# Designing a minibinder against a Micromonospora peptidoglycan binding-like domain-containing protein

Target sequence: MRFGIALALSASMLFAGTPAVASPISVNALSTCNNWRSYNGADVPSYGTNVSCVLRRGNTGKGVFQLQVTMNVCYDYVLAIQGVYPLTADSQFGPSTEKAFRAVQRAVGVTDDGVYGPTTREAMLHQGSNGTGCKWV

Starting minibinder: SREEILLMYESVQEIHRLLQKERRERRAAAAASGSSASSSSSEDARFERVFRRFRAFLHPFLKFLASLLLASQ

All structures and outcomes here are computed predictions, and none has been tested by experiment.

## Design 1: R27K and R55K

What happens when an arginine in each binder helix becomes lysine?

Result: The pair is disfavored by the calculation, and the start remains the running best. Binder Arg27 originally forms a salt bridge with target Glu122, while binder Arg55 hydrogen-bonds to that residue's backbone and rests against target Trp136. Lysine keeps the charge but has less reach and fewer hydrogen-bond donors. The variant cannot be placed reliably, and neither swap can be singled out.

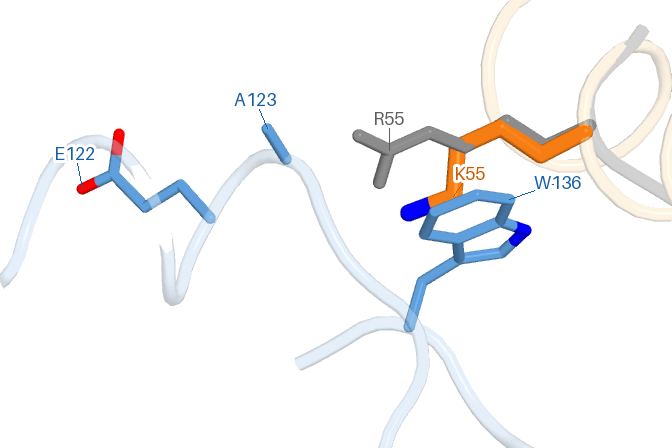
R55K beside target Glu122, Ala123 and Trp136, with the old side chain gray, the new one orange and target residues blue. Throughout, dashed lines are the polar contacts of just the one model drawn; a bond that most other predictions lack is treated as absent in the text.

## Design 2: E22A and R27K

How does R27K fare alongside an alanine in helix 1?

Result: This design is far superior by the score and becomes the running best. Binder position 22 has no lasting target contact before or after, and Lys27 gives up the salt bridge. Elsewhere, binder Gln13 gains target Arg106, and binder His16 meets target Gly109 and hydrogen-bonds to the backbone of target Ala107. Alanine may steady the helix, but the credit belongs to the pair.

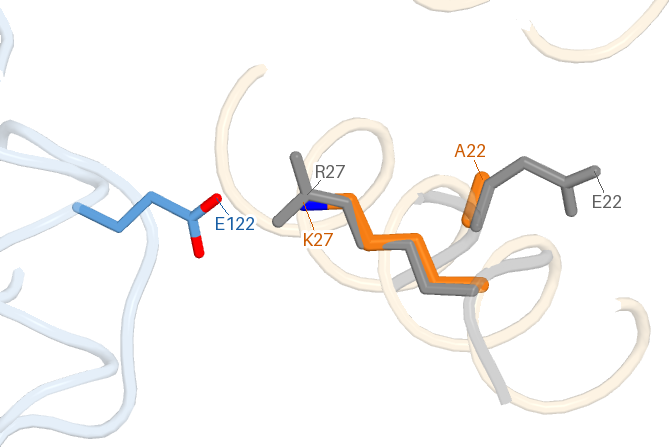
R27K and E22A, shown with target Glu122.

## Design 3: Q13E and K63V

What if helix 1 gains a negative charge and helix 2 loses a positive one?

Result: The combination is predicted to be very damaging and is dropped. In the running best, binder Gln13 lies against target Arg106 and Ala107, and binder Lys63 against target Tyr77. Valine is short and suits helices poorly, but with no dependable pose the cause stays open.

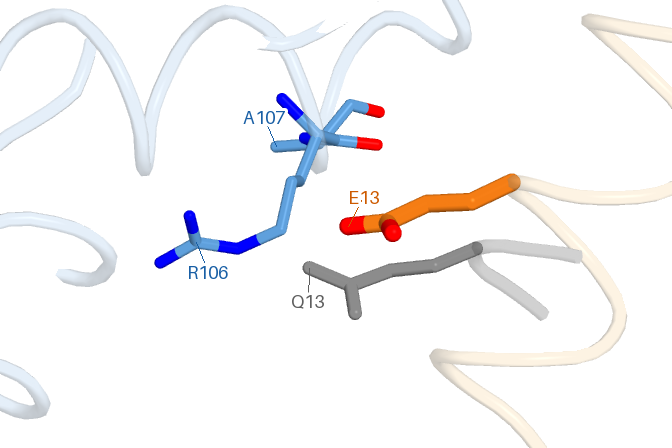
Q13E near target Arg106 and Ala107.

## Design 4: L70M

Can methionine replace leucine near the end of helix 2?

Result: The calculation strongly disfavors it, so leucine stays. Binder Leu70 touches target Ala80 and Ile81, whereas Met70 reaches only Ala80. A flexible, unbranched chain may fit this nonpolar patch less snugly.

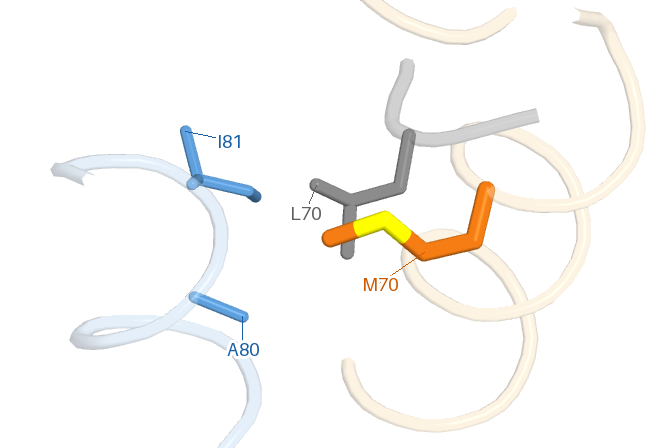
L70M beside target Ala80 and Ile81.

## Design 5: Q13E

What does glutamate at binder position 13 do alone?

Result: Q13E is favored by the calculation and joins the running best. Glu13 lets go of target Ala107 but stays against target Arg106. Their opposite charges plausibly help, although no salt bridge is modelled. This points to K63V, alone or in combination, as the trouble in design 3.

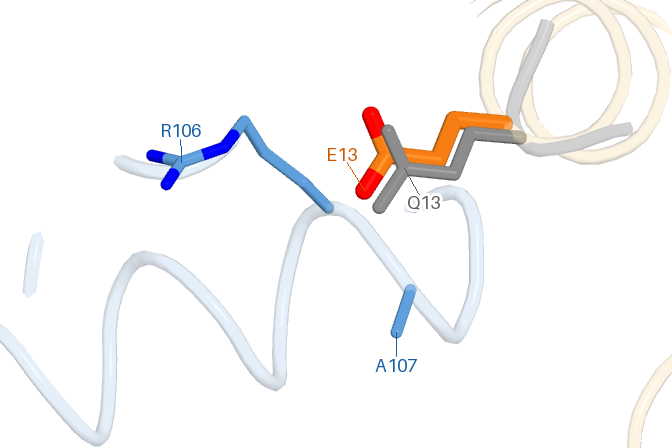
Q13E beside target Arg106 and Ala107.

## Design 6: R17Q and L62R

What follows from removing an arginine in helix 1 and adding one in helix 2?

Result: The design is far inferior by the score and is set aside. Binder Gln17 touches target Gly109 just as arginine did. Binder Arg62 keeps leucine's contact with target Ala107 and adds target Tyr77, while binder Glu13 loses target Arg106. Burying a charge among nonpolar groups may be costly, though R17Q could contribute.

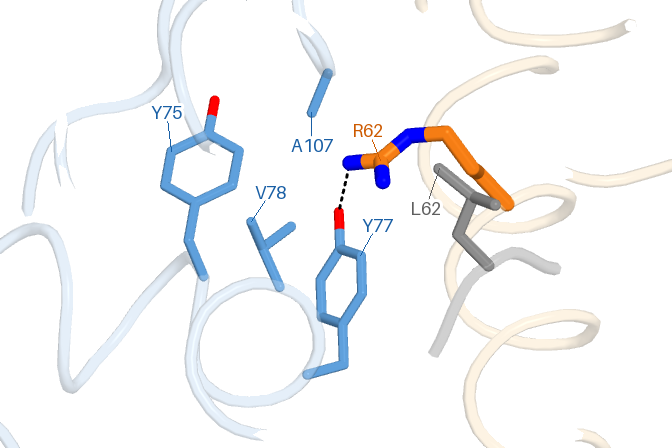
L62R among target Tyr75, Tyr77, Val78 and Ala107.

## Design 7: Y9V and K27E

How does helix 1 respond to a smaller side chain and a charge reversal?

Result: Heavy damage is predicted, and neither swap is kept. Beforehand, binder Tyr9 lies on target Ile81 and binder Lys27 grazes target Glu122. Valine might fall short of the former and glutamate might repel the latter, but the variant's placement is too uncertain to tell.

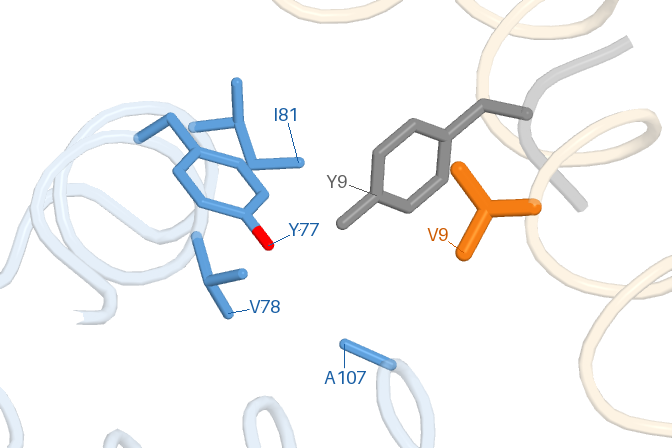
Y9V near target Tyr77, Val78, Ile81 and Ala107.

## Design 8: H16M and V50E

What about methionine in helix 1 together with glutamate in helix 2?

Result: These swaps are predicted to be advantageous, and both enter the running best. Binder Met16 gives up histidine's hydrogen bonds to the backbone of target Ala107 and Val108, yet still covers target Val108 and Gly109. Binder Ala66 regains target Ile81, and binder Arg55 loses its backbone hydrogen bond. Binder position 50 has no persistent target contact either way. Nonpolar packing may suffice at 16, although the two effects are not separated.

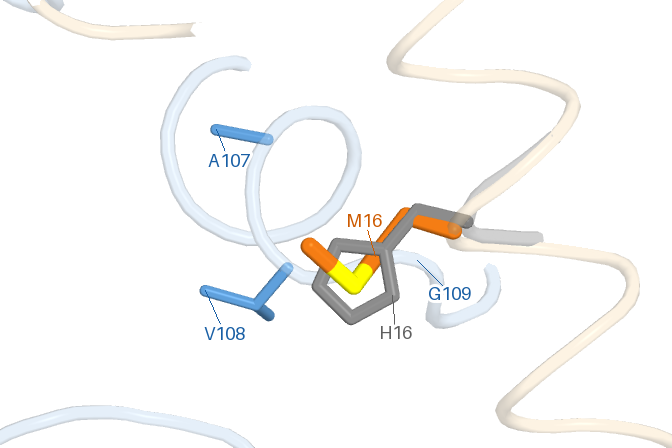
H16M beside target Ala107, Val108 and Gly109.

## Design 9: L62M

Does methionine suit binder position 62 in helix 2?

Result: It is predicted to be tolerated, with no clear gain, so leucine remains. Both side chains touch target Ala107, though binder Met16 slips off target Gly109. Similar size and nonpolar character probably explain the tie.

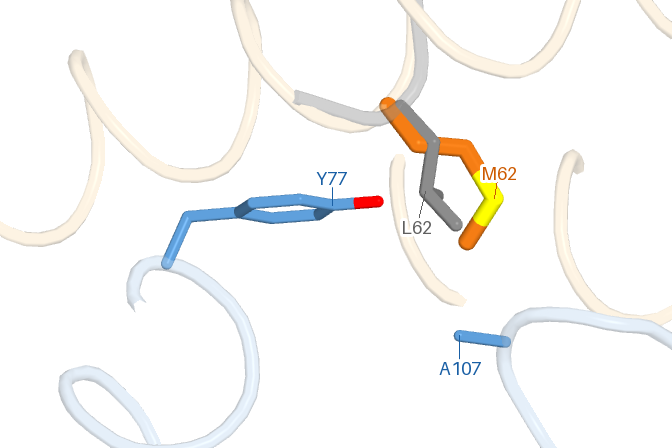
L62M beside target Tyr77 and Ala107.

## Design 10: M16R and L70A

What comes of adding a charge in helix 1 while trimming helix 2?

Result: The pair is strongly disfavored by the calculation and is discarded. Binder Met16 had covered target Val108 and Gly109, and binder Leu70 target Tyr77, Ala80 and Ile81. No trustworthy pose emerges. Both swaps remove nonpolar bulk, so either could be responsible.

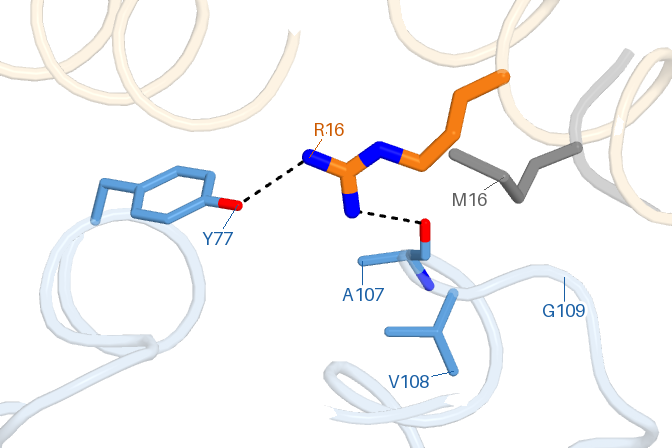
M16R near target Tyr77, Ala107, Val108 and Gly109.

## Design 11: E13D

Does the length of the acid at binder position 13 matter?

Result: Aspartate is far inferior by the score, and glutamate stays. Binder Glu13 lies against target Arg106, but the variant has no reliable placement. Since the charge is unchanged, aspartate's shorter reach or weaker helix preference is the likely cause.

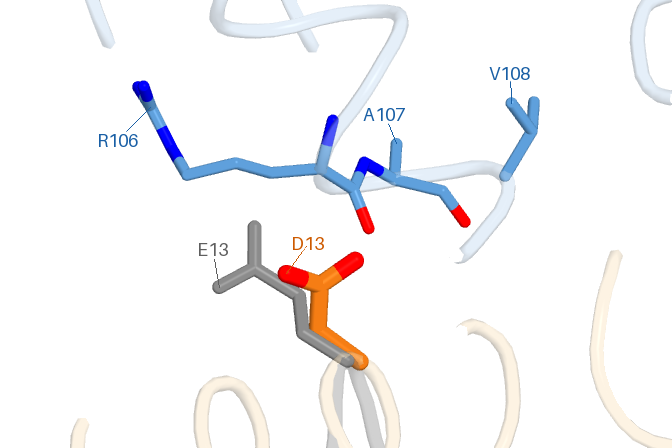
E13D near target Arg106, Ala107 and Val108.

## Design 12: R24Q

What if binder Arg24 in helix 1 becomes neutral?

Result: The score is about level, and the running best stands. Arg24 only brushes target Gly109 and Thr119. Gln24 settles against Thr119, and binder Arg23 gains a hydrogen bond to the backbone of target Glu122. These extra contacts apparently add little.

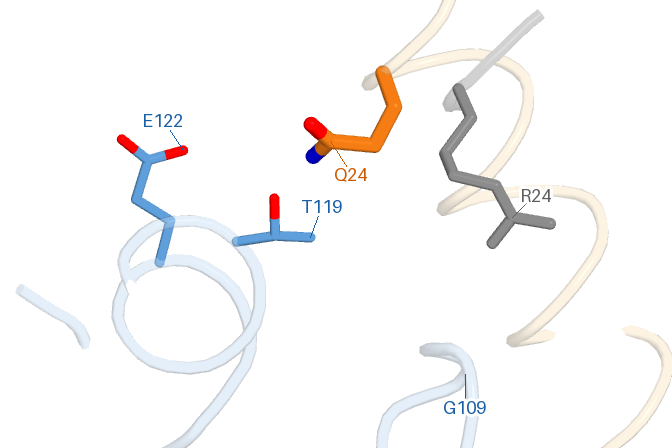
R24Q beside target Gly109, Thr119 and Glu122.

## Design 13: E13I and R17M

Can two nonpolar residues replace charged ones in helix 1?

Result: The calculation disfavors them, and they are dropped. Binder Ile13 touches target Ala107 instead of Arg106, while binder Met17 keeps arginine's contact with target Gly109. In helix 2, Arg55 regains its backbone hydrogen bond and Leu62 meets target Tyr77, but Leu69 loses target Ile81. Giving up the acid beside Arg106 may be the cost, though R17M is not tested alone.

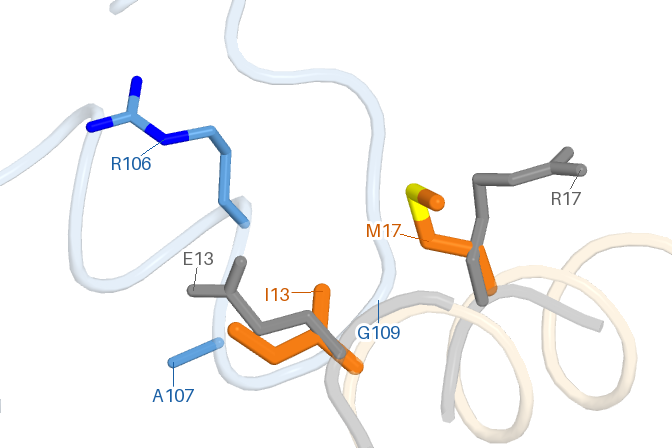
E13I and R17M beside target Arg106, Ala107 and Gly109.

## Design 14: E13D and Q20L

How does E13D behave with a leucine further along helix 1?

Result: The design is predicted to be severely damaging and is not kept. Binder Gln20 had touched target Gly109 and hydrogen-bonded to the backbone of target Val108, which leucine's side chain cannot do. No credible pose is found, but E13D alone does that too, so Q20L cannot be judged.

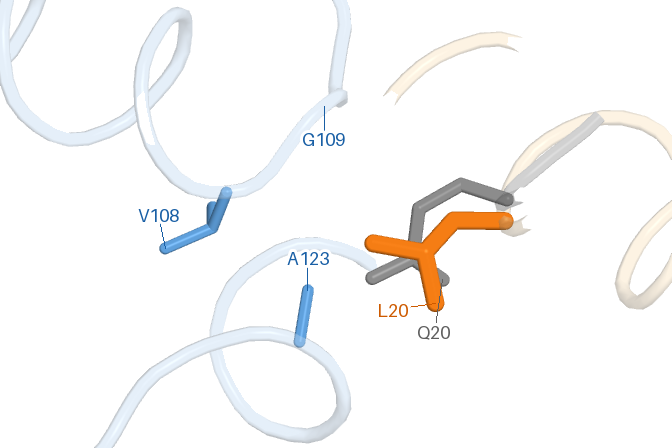
Q20L near target Val108, Gly109 and Ala123.

## Design 15: K63I

What does isoleucine do at binder position 63 in helix 2?

Result: The swap is superior by the score and is carried into the running best. Lysine and isoleucine both lie against target Tyr77, so the contacts alone do not explain the gain. An uncharged, nonpolar chain may suit the ring better, provided it is large enough, since the smaller valine was the suspect in design 3.

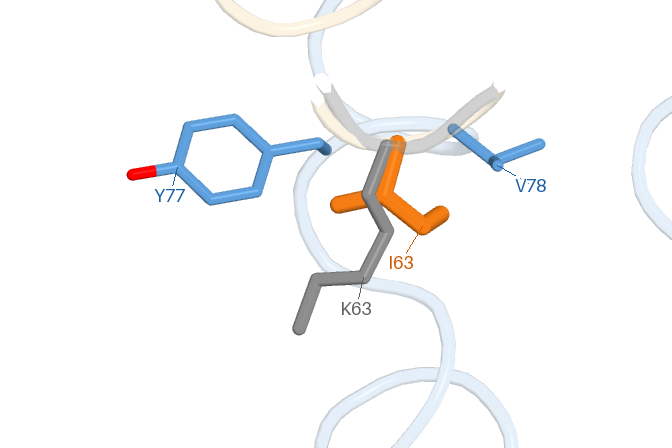
K63I beside target Tyr77 and Val78.

## Design 16: R24Q

How does R24Q fare with binder Ile63 in place?

Result: It is predicted to be tolerated without benefit, and arginine stays. Binder Gln24 again firms up a faint contact with target Thr119, and binder Arg23 bonds to the backbone of target Glu122. Binder Gln20 also reaches target Val110. More contacts need not mean a better design.

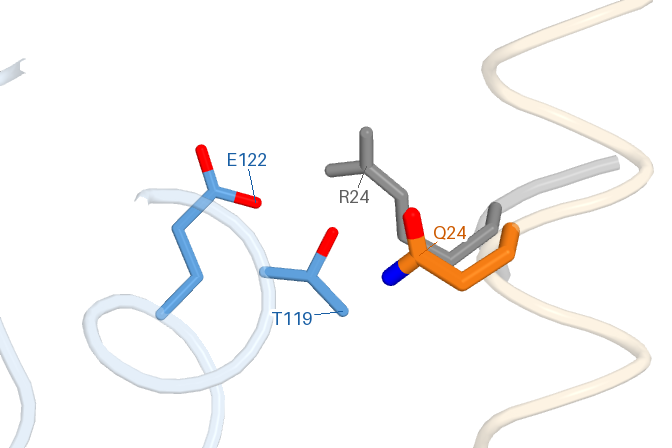
R24Q beside target Thr119 and Glu122.

## Design 17: A22E and F54Q

What happens when binder Glu22 returns and a phenylalanine in helix 2 becomes glutamine?

Result: The calculation has no clear preference, so neither is adopted. The pose shifts, Glu22 skims target Met1 where alanine had no lasting contact, and binder Met16 loses target Gly109. Binder position 54 has no regular partner on the target. Both positions seem peripheral, which cautions against crediting E22A alone for design 2.

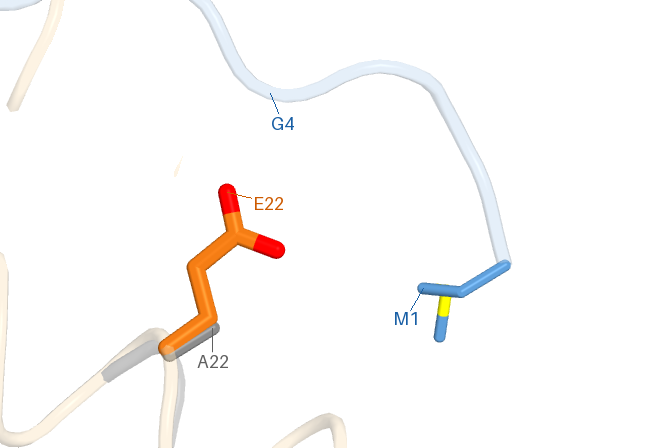
A22E near target Met1 and Gly4.

## Design 18: L70I

Can leucine's isomer serve at binder position 70?

Result: Isoleucine is about equal by the score, and leucine is retained. Leu70 touches target Tyr77 and Ala80, while Ile70 touches Ala80 and Ile81. Taken with L70M, this suggests that the patch prefers a compact, branched side chain.

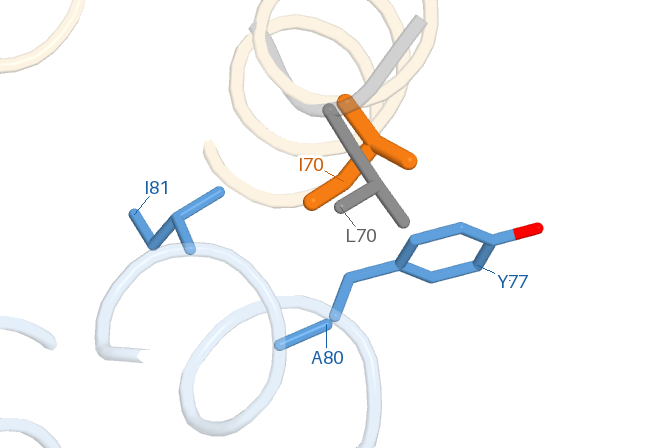
L70I beside target Tyr77, Ala80 and Ile81.

## Design 19: A56I and I63R

What does helix 2 make of added bulk and a positive charge?

Result: The pair is disfavored by the calculation, leaving the running best unchanged. Binder Ile56 presses on target Trp136, which alanine hardly reached. Binder Arg63 keeps target Tyr77 and adds a salt bridge with target Asp76. However, the pose shifts: binder His59 trades Trp136 for a hydrogen bond to Tyr77, binder Ser67 loses Tyr77, and binder Leu69 loses target Ile81. The lost packing may outweigh the new polar contacts.

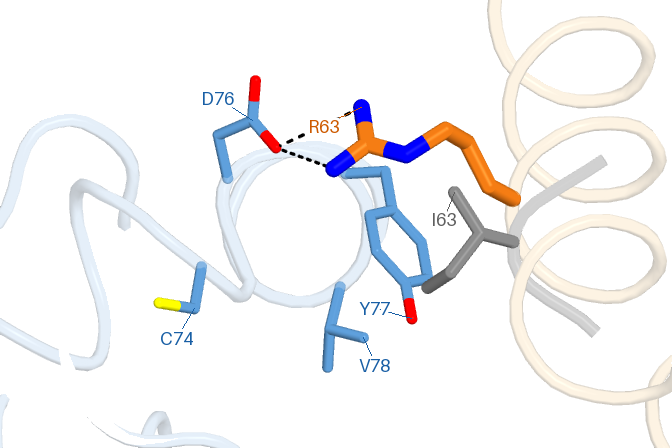
I63R beside target Cys74, Asp76, Tyr77 and Val78.

## The overall best

Design 15 is the overall best, carrying Q13E, H16M, E22A, R27K, V50E and K63I. It is far superior to the start by the score, and its interface is predicted with confidence.

Final sequence: SREEILLMYESVEEIMRLLQKARRERKAAAAASGSSASSSSSEDARFEREFRRFRAFLHPFLIFLASLLLASQ

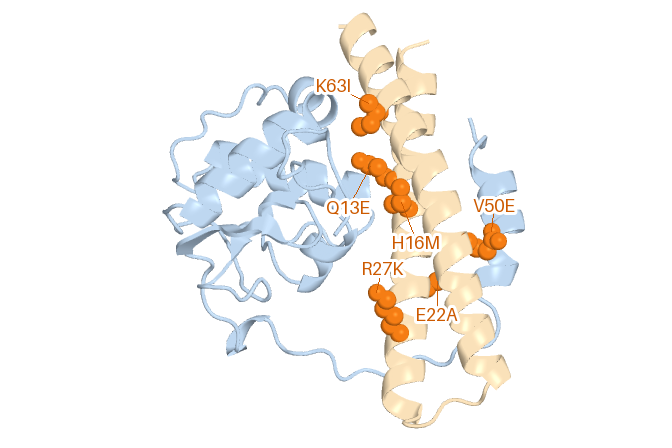
The whole final complex, with the target pale blue, the binder pale orange and side chains that differ from the start as orange spheres.

## What this target wants

Along binder helix 1, the predictions favor glutamate at 13 beside target Arg106. The best design also has Met16, Arg17 and Gln20 over target Val108 and Gly109, with Gln20 bonding to the backbone. Binder Tyr9 rests on target Ile81, and binder Lys27 forms a salt bridge with target Glu122 in the final model.

Along helix 2, they favor nonpolar side chains: leucine or methionine at 62 against target Ala107, isoleucine at 63 against target Tyr77, and leucine or isoleucine at 70 against target Ala80. Binder Ala66, Ser67 and Leu69 complete the cover of target Tyr77 and Ile81, while binder Arg55 and His59 lie on target Trp136. Binder position 24, and probably 22 and 54, allow some freedom.

The predictions argue most clearly against aspartate at binder position 13 and methionine at 70. With less certainty, because these came in paired swaps, they also discourage arginine at 16, 62 or 63, valine at 9 or 63, and alanine at 70.